The target is cellulose synthase from Rhodoferax koreense, possibly just one domain of it.

Target sequence: MQSLIQIFKLDEVKKGIAKKTGNPYEIHTAQAALIDENGQIDTVGVLDIPPALREKVQPGLYAGSFAMKTNFQSGRIESVLTGLVPHVVRAAPPAPSTPAAKA

Starting antibody Fv, numbered sequentially along each chain: VH: QVQLQESGPGLVKPSETLSLTCAVSGHSFGSGDYWGWIRQPPGRGLEWIGSILLSGSTYTNPSLKSRATISVDTSKNQFSLKLNSVTAADTAVYYCARDHIYLLAFTYWGQGTLVTVSS VL: DIQLTQSPSFLSASVGDRVTIICRASQGTDNAPAWYQQKPGKAPKLLIYAASIRKSGVPSRFSGSGSGTEFTLTISSLQPEDFATYYCQQLDNNHLTFGQGTKVEIK

Backbone model:
Amino acid sequence: MQSLIQIFKLDEVKKGIAKKTGNPYEIHTAQAALIDENGQIDTVGVLDIPPALREKVQPGLYAGSFAMKTNFQSGRIESVLTGLVPHVVRAAPPAPSTPAAKA
Amino acid sequence: QVQLQESGPGLVKPSETLSLTCAVSGHSFGSGDYWGWIRQPPGRGLEWIGSILLSGSTYTNPSLKSRATISVDTSKNQFSLKLNSVTAADTAVYYCARDHIYLLAFTYWGQGTLVTVSS
Amino acid sequence: DIQLTQSPSFLSASVGDRVTIICRASQGTDNAPAWYQQKPGKAPKLLIYAASIRKSGVPSRFSGSGSGTEFTLTISSLQPEDFATYYCQQLDNNHLTFGQGTKVEIK
Repeated sequence: MQSLIQIFKLDEVKKGIAKKTGNPYEIHTAQAALIDENGQIDTVGVLDIPPALREKVQPGLYAGSFAMKTNFQSGRIESVLTGLVPHVVRAAPPAPSTPAAKA
Repeated sequence: QVQLQESGPGLVKPSETLSLTCAVSGHSFGSGDYWGWIRQPPGRGLEWIGSILLSGSTYTNPSLKSRATISVDTSKNQFSLKLNSVTAADTAVYYCARDHIYLLAFTYWGQGTLVTVSS
Repeated sequence: DIQLTQSPSFLSASVGDRVTIICRASQGTDNAPAWYQQKPGKAPKLLIYAASIRKSGVPSRFSGSGSGTEFTLTISSLQPEDFATYYCQQLDNNHLTFGQGTKVEIK
């Protein structure tokens, strides 16, 4: 399952120690939008960044891949990000200007 | 539903100007939209001619930049192509199509119009 | 400017076959391509954009993948209505470029 994703910014990494196990943990998220096939923002929200993607993610436009996984705590089926392929936002050309006098 | 329809003369004489208009219905021009012209000579592949934004800014295929002019008329919901100094090599089916700044892909196409350059 | 080369330019396959079409860019970009299907006498139809995202209404047997300089379109089980020419397309220096096309015939 795939969607066009605009990542606006990476949130501050949240770190802690799990009280039950004593193991360290990190939570990586980004502020993002899903973009529909007409180029319009469909939804805006917080995107969980899995460990495999953390080192290469930065603000930009991506083709994002999702897999359906069962959340073991809630029992709910949810979409989990599995991949990001960069996709360049097309720059608008500069507005037409009066040509500078050529020599 | 967005619909695009090309119109213009189907026969143009060598050295004259090919002139086409694309009428857009079911959608108003948006700031992120790129409105494009693509051509296809009979039995051959697709060639992008150029695209225009609502602002009037254009991108044009470098091989055609000296001869091609694309314009937009927002009051008529239309955009147009002029190609100067045509030769038989300009004989093709001409398509108009809608692209978007985030998609980099033509999501809607007109049906195409054949323009023949012949004496 | 980049050049897009499709492989193969022509193929013949049977209904039910898995078909793979490759699009290679002459130099690497961060752009992800689009894929189009065109039947004789008809306008091209967008299948895939951003390398892998299927347009709504496109059958799930069509998939796209790849990055960098090599991208693929796969038809997992070829159907009689898939007889067409397929084009990849990519952005290069604000210039859109199409591959030369791959004609698929069904035996």

All structures and binding changes here are computed predictions, not laboratory measurements.

Is heavy p.Gly56Ile + light p.Ile53Met likely to strengthen binding?

Prediction: No, it probably weakens it. In the parent, light Ile53 in CDR-L2 rests on target Gln2, Ser3, Leu4 and Ala63, while heavy Gly56 in CDR-H2 has no stable contact. The variant cannot be placed reliably on the target, so its contacts offer no explanation.

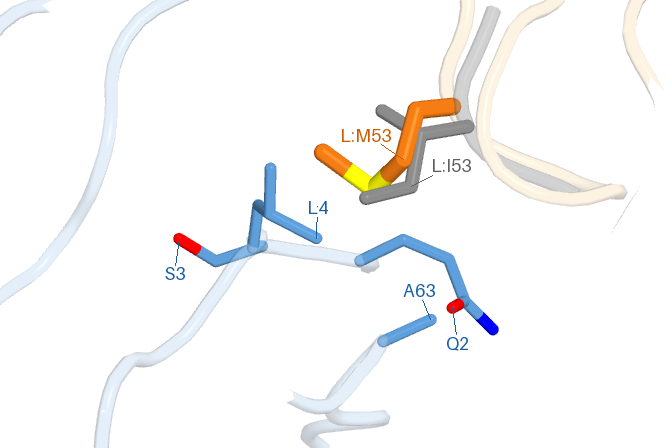
Light p.Ile53Met beside target Gln2, Ser3, Leu4 and Ala63, with the old side chain gray, the new one orange and target residues blue. Dashes in these pictures mark polar contacts in a single prediction; the description keeps to bonds found in a majority of the models.

Hypothetically, would heavy p.Ser57Gly + heavy p.Ile101Gln make binding worse or better?

Prediction: Better, and this variant becomes the parent. In CDR-H3, heavy Ile101 lay against target Val89 and Arg90. Glutamine keeps the Val89 contact and forms a backbone-to-backbone hydrogen bond with Arg90. Heavy Ser57 touched target Pro93, which glycine only grazes. A polar residue may suit the exposed target backbone, though neither change is tested alone.

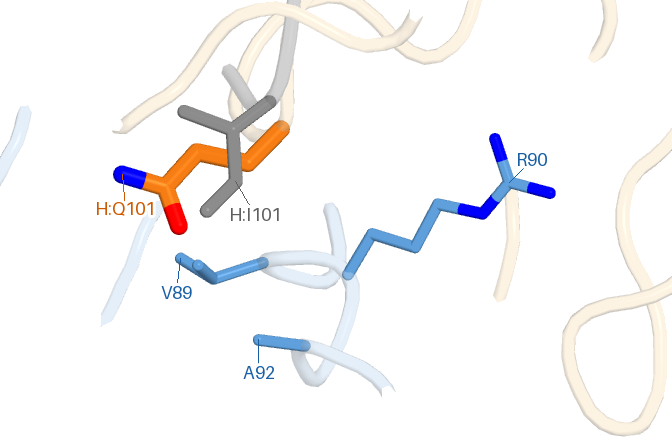
Heavy p.Ile101Gln with target Val89, Arg90 and Ala92.

Is it true, as a colleague thinks, that light p.Tyr49Lys + light p.Ser52Thr binds more poorly than the parent?

Prediction: Yes, binding is expected to weaken. Light Tyr49, a framework residue, lay against target Glu37. Lysine hardly reaches it despite the opposite charge, and light Ser56 loses a hydrogen bond to the same glutamate. Light Thr52 keeps serine's bond to target Gln2, so the missing ring is the likelier cause.

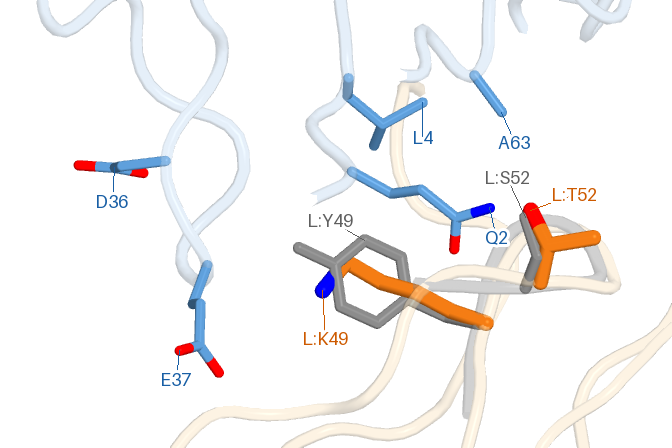
Light p.Tyr49Lys + light p.Ser52Thr near target Gln2, Leu4 and Glu37.

Is heavy p.Leu104Trp + light p.Ala32Tyr likely to tighten binding?

Prediction: No, it probably loosens it. Heavy Leu104 in CDR-H3 touched target His87 and Arg90. Tryptophan spreads over His87 through Arg90 and hydrogen-bonds to the Val88 backbone. Light residue 32, which only brushed target His87, now reaches Val85. However, heavy Leu103 loses its backbone bond to His87, and light Ala50 its contact there, suggesting that the added bulk displaces neighbors.

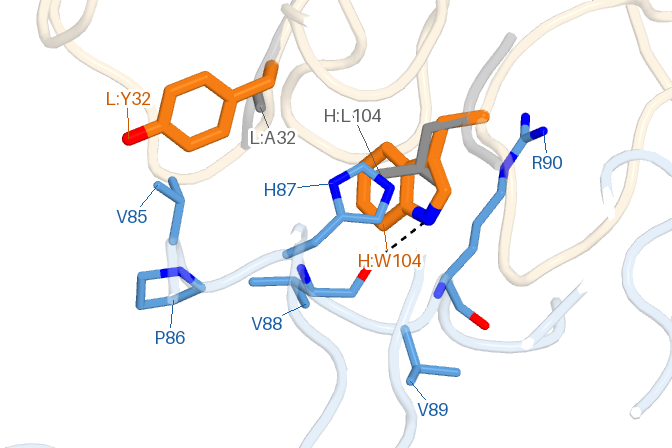
Heavy p.Leu104Trp + light p.Ala32Tyr along target Val85 to Arg90.

Would light p.Asp30Arg + light p.Lys55His make this a worse binder or a better one?

Prediction: Worse. Light Arg30 in CDR-L1 settles on target Val88 and light His55 in CDR-L2 on target Glu37, both barely contacted from these positions before. Meanwhile, heavy Leu103 leaves target Asn38 and Gly39, and heavy Tyr59 stops resting on Ala91. The new contacts apparently do not repay those losses.

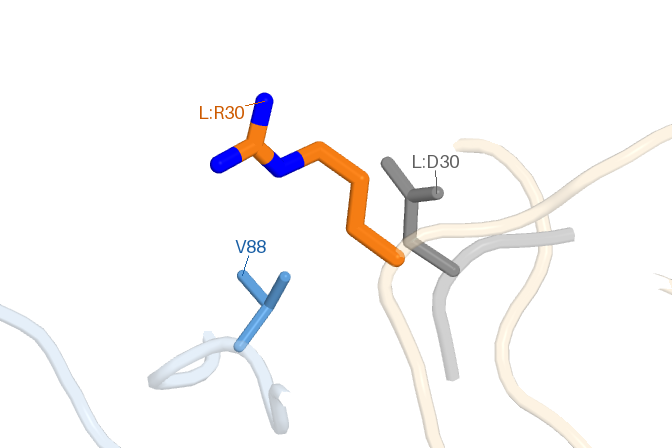
Light p.Asp30Arg beside target Val88.

Is a colleague right to suspect that heavy p.Ser51Pro + heavy p.Leu104Phe binds less well than the parent?

Prediction: Yes, and by a large margin. Like tryptophan, heavy Phe104 covers target His87 through Arg90, and again heavy Leu103 loses its backbone bond to His87. The repeat suggests that large rings fit poorly here. Heavy Pro51 gives up serine's faint contact with target Arg90 and may also strain CDR-H2, since proline restricts the backbone.

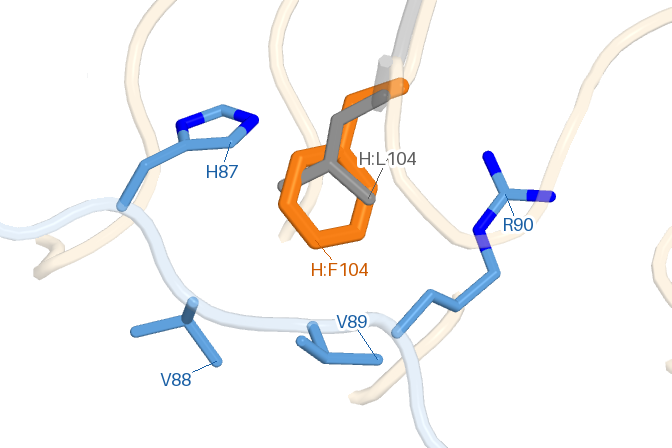
Heavy p.Leu104Phe with target His87, Val88, Val89 and Arg90.

Is light p.Asp30Met + light p.Ile53Phe likely to improve binding?

Prediction: No, it probably weakens it. Light Met30 lies on target Val88, which aspartate only skimmed. Light Phe53 covers isoleucine's patch of target Ser3, Leu4 and Ala63, plus Gln2, and light Lys55 gains a salt bridge to target Glu37. Yet heavy Gln101 slips off target Val89, and heavy Arg98 and Tyr59 also lose contacts, so the light chain's gains may come at the heavy chain's expense.

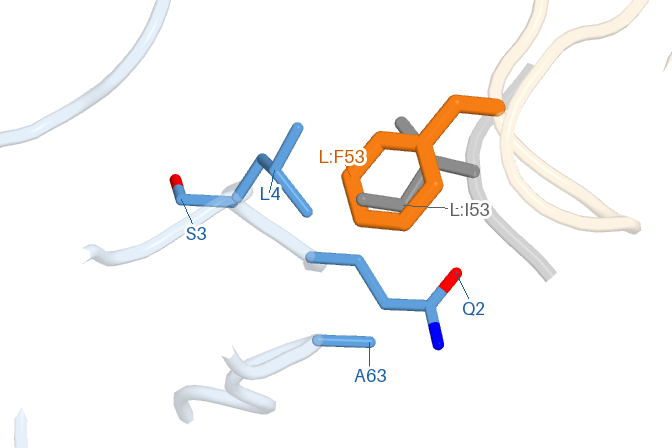
Light p.Ile53Phe against target Gln2, Ser3, Leu4 and Ala63.

Suppose the parent carried light p.Ala50Ser + light p.Ile53Tyr: would binding be worse or better?

Prediction: Much worse. In the parent, these CDR-L2 residues offer nonpolar surfaces, Ala50 to target His87 and Ile53 to target Ser3, Leu4 and Ala63. Both replacements bring a hydroxyl, which is costly to bury without a partner. That explanation is only a guess, because no trustworthy arrangement of the complex emerges.

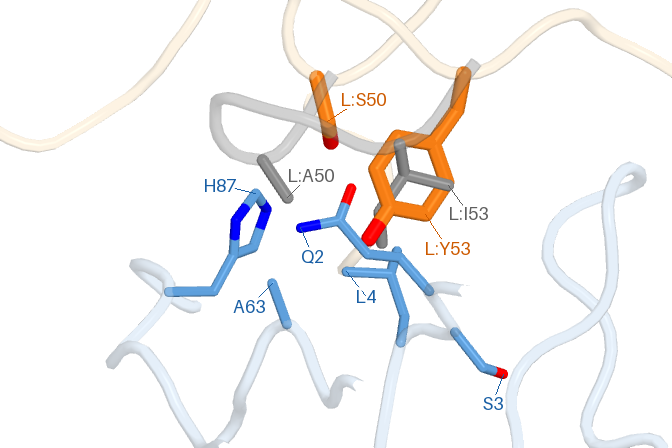
Light p.Ala50Ser + light p.Ile53Tyr near target Leu4, Ala63 and His87.

A colleague expects heavy p.Gly57Thr + heavy p.Leu104Asn to bind more poorly than the parent. Is that so?

Prediction: No, it is expected to bind more strongly, and it becomes the parent. Where leucine only touched target His87 and Arg90, heavy Asn104 hydrogen-bonds to both and to the Val88 backbone. Heavy His100 and Gln101 add bonds to Arg90, although heavy Tyr59 loses its bond to target Ala91. Heavy Thr57 has no lasting contact, so the compact amide, well matched to polar neighbors, is the more plausible contributor.

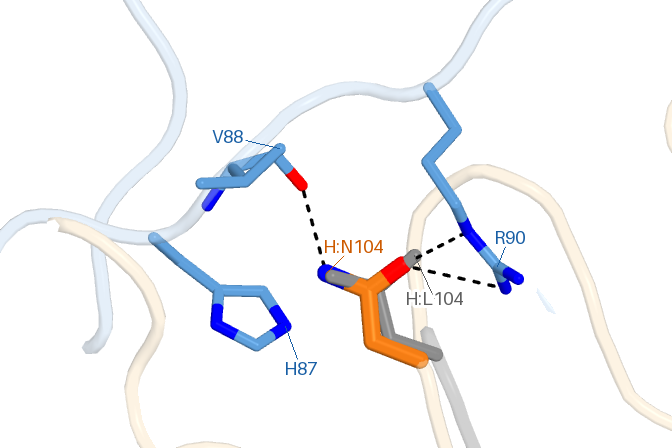
Heavy p.Leu104Asn among target His87, Val88 and Arg90.

Is heavy p.Ser55Thr + heavy p.Gln101Val likely to strengthen binding?

Prediction: No, it probably weakens it greatly. Heavy Thr55 touches target Pro93 just as serine did. Heavy Val101 keeps the backbone-to-backbone bond with target Arg90 and reaches Ala92, but cannot replace the bond from glutamine's side chain to the Arg90 backbone. Together with the earlier move away from isoleucine, this suggests that the position favors an amide over a branched hydrocarbon.

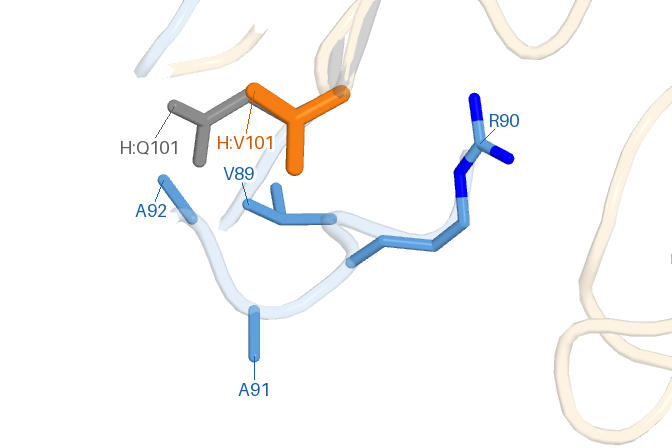
Heavy p.Gln101Val beside target Val89 to Ala92.

Hypothetically, would heavy p.Leu54Trp + heavy p.His100Asn leave binding worse or better?

Prediction: Better, and both changes pass into the parent. Heavy Leu54 in CDR-H2 had no consistent contact, whereas tryptophan lies against target Pro93 and Pro96 and hydrogen-bonds to the Pro94 backbone. Aromatic faces pair well with proline rings, which may explain the gain. Heavy Asn100 keeps histidine's backbone bond to target Arg90 but leaves Gly39, which heavy Tyr102 now touches.

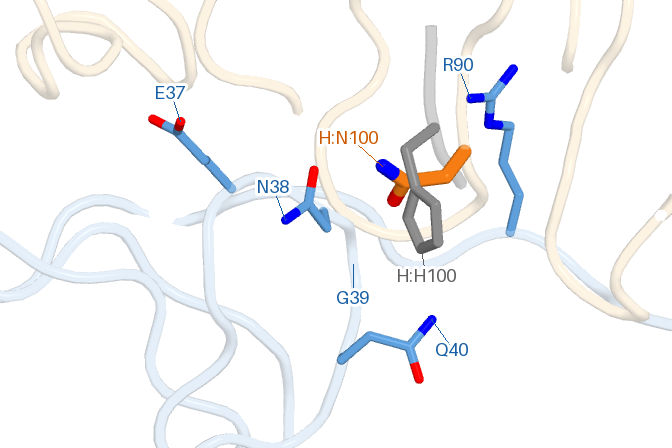
Heavy p.His100Asn near target Asn38, Gly39 and Arg90.

Does heavy p.Tyr34Phe + heavy p.Asn104Leu bind more poorly than the parent, as a colleague believes?

Prediction: Yes, far more poorly. Without its hydroxyl, heavy residue 34 in CDR-H1 still touches target Arg90 but no longer bonds to the Ala91 backbone. Heavy Leu104 touches target His87 and Arg90 but forfeits asparagine's bonds to them and to Val88. Heavy Trp54 also lets go of target Pro93 and Pro94. Nonpolar contact seems a poor substitute for these hydrogen bonds.

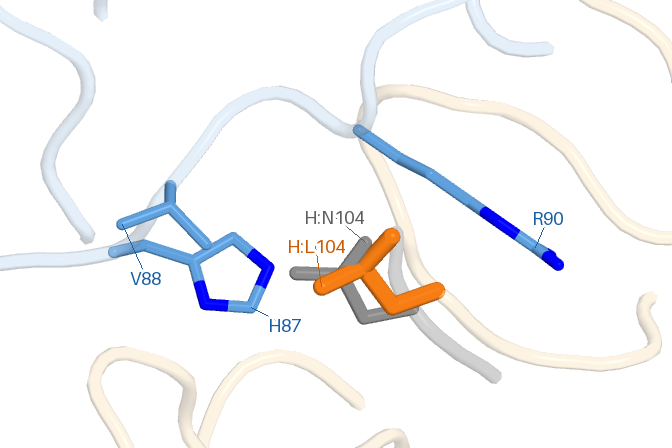
Heavy p.Asn104Leu with target His87, Val88 and Arg90.

Is heavy p.Tyr102Phe + light p.Tyr49Phe likely to increase affinity?

Prediction: No, it is probably neutral, and the parent stays. Heavy Phe102 keeps tyrosine's place on target Ile35, Gly39, Leu61 and Val89, along with the backbone bond to His87. Light Phe49 likewise stays on target Leu4 and Glu37. At these positions the rings appear to do the work, and the hydroxyls look dispensable.

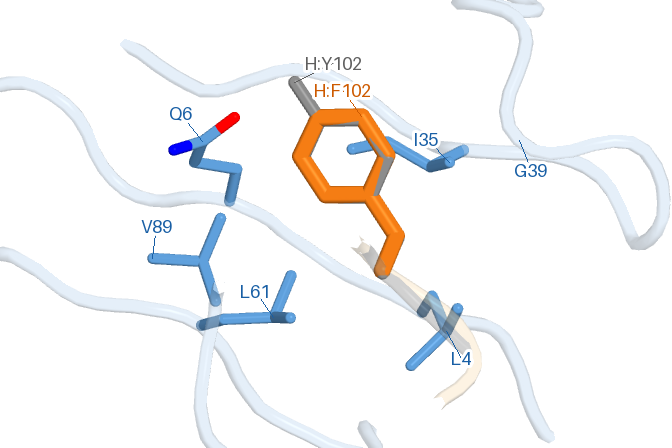
Heavy p.Tyr102Phe against target Ile35, Gly39, Leu61 and Val89.

Would binding be worse or better with light p.Asp30Asn + light p.Leu91Asp?

Prediction: Much worse. Light Leu91 in CDR-L3 touched target Val88 and Arg90. Aspartate forms a salt bridge with Arg90 but abandons Val88. Light Asn30 loses aspartate's backbone bond to target His87, and heavy Trp54 comes away from the target prolines. Heavy Asp99 already pairs with Arg90, so another acid may add little while being costly to bury.

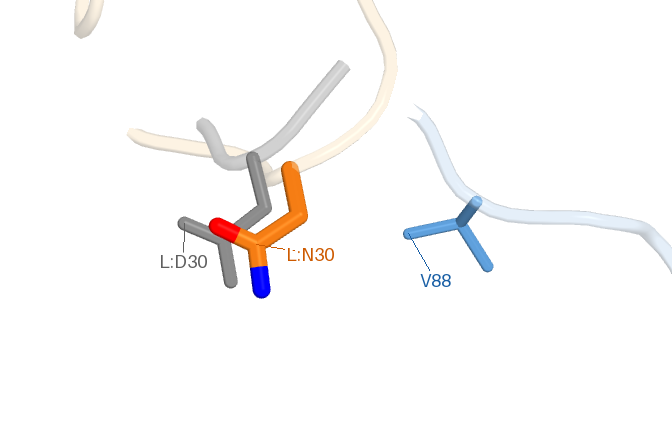
Light p.Asp30Asn near target Val88.

Would you agree with a colleague that heavy p.Tyr34His + light p.Asp30Asn binds less well than the parent?

Prediction: Yes, weaker binding is expected. Heavy His34 hydrogen-bonds to target Arg90 but loses tyrosine's bond to the Ala91 backbone. This time light Asn30 keeps the backbone bond to target His87 and adds one to Val88. Heavy Trp54 again loses the prolines. Since that also happened with heavy Phe34, tyrosine may help hold this target loop in place.

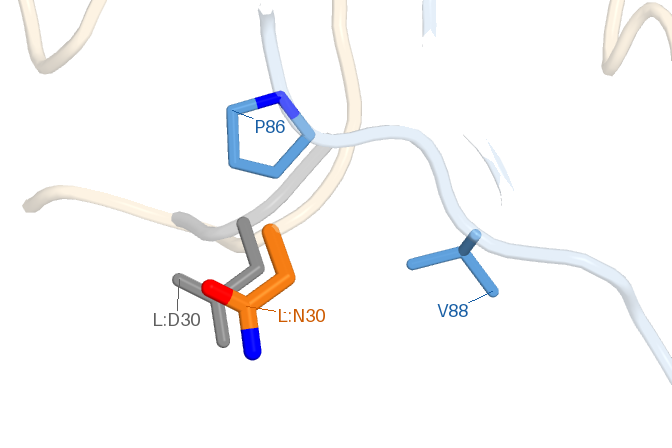
Light p.Asp30Asn beside target Pro86 and Val88.

Is heavy p.Trp54Tyr + heavy p.Leu103Ile likely to strengthen binding?

Prediction: No, it probably makes little difference, so the parent is kept. Heavy Tyr54 reproduces tryptophan's contacts with target Pro93 and Pro96 and its bond to the Pro94 backbone. Heavy Ile103 trades target Leu4 for Gly39 while keeping Glu37 and the backbone bond to His87. Both positions seem to tolerate similar chemistry.

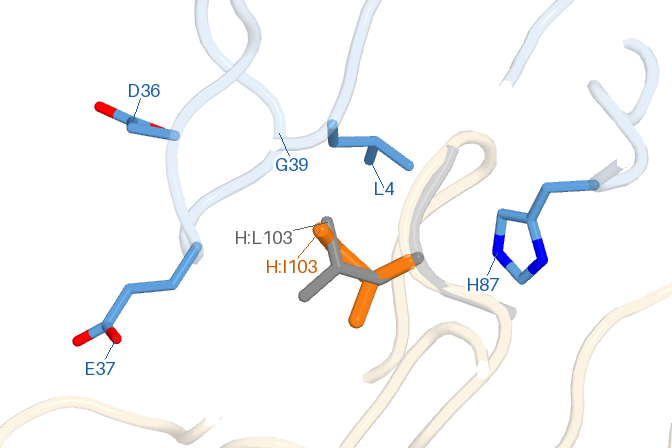
Heavy p.Leu103Ile among target Leu4, Glu37, Gly39 and His87.

The best design overall carries heavy p.Leu54Trp + p.Ser57Thr + p.His100Asn + p.Ile101Gln + p.Leu104Asn, with the light chain unchanged. It is predicted to bind far better than the starting design, and its interface is modelled with confidence.

Final sequence: VH: QVQLQESGPGLVKPSETLSLTCAVSGHSFGSGDYWGWIRQPPGRGLEWIGSILWSGTTYTNPSLKSRATISVDTSKNQFSLKLNSVTAADTAVYYCARDNQYLNAFTYWGQGTLVTVSS VL: DIQLTQSPSFLSASVGDRVTIICRASQGTDNAPAWYQQKPGKAPKLLIYAASIRKSGVPSRFSGSGSGTEFTLTISSLQPEDFATYYCQQLDNNHLTFGQGTKVEIK

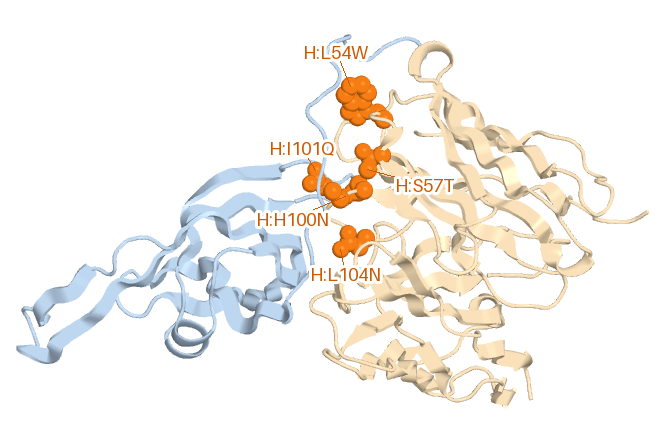
The final complex, with the target pale blue, the binder pale orange and side chains that differ from the start as orange spheres.

What does this target want from a binder? Because changes came in pairs, single-position preferences are inferences. The predictions favor polar partners for the target loop from His87 to Ala91: asparagine at heavy 104, glutamine at heavy 101, tyrosine at heavy 34 and the retained salt bridge from heavy Asp99 to Arg90. Backbone bonds from heavy 102 and 103 to target His87 complete this core.

Around it, they favor rings: tryptophan or tyrosine at heavy 54 for the target prolines, and tyrosine or phenylalanine at heavy 102 for target Ile35, Leu61 and Val89 and at light 49 for target Leu4 and Glu37. Leucine or isoleucine serves at heavy 103, and light Asp30, Ala50, Ile53 and Leu91 look best left alone.

The predictions argue against large rings at heavy 104, purely nonpolar side chains at heavy 34, 101 or 104, and new charges at light 49 or 91. Above all, they disfavor extra contact that comes at the cost of the hydrogen bonds around target His87 and Arg90.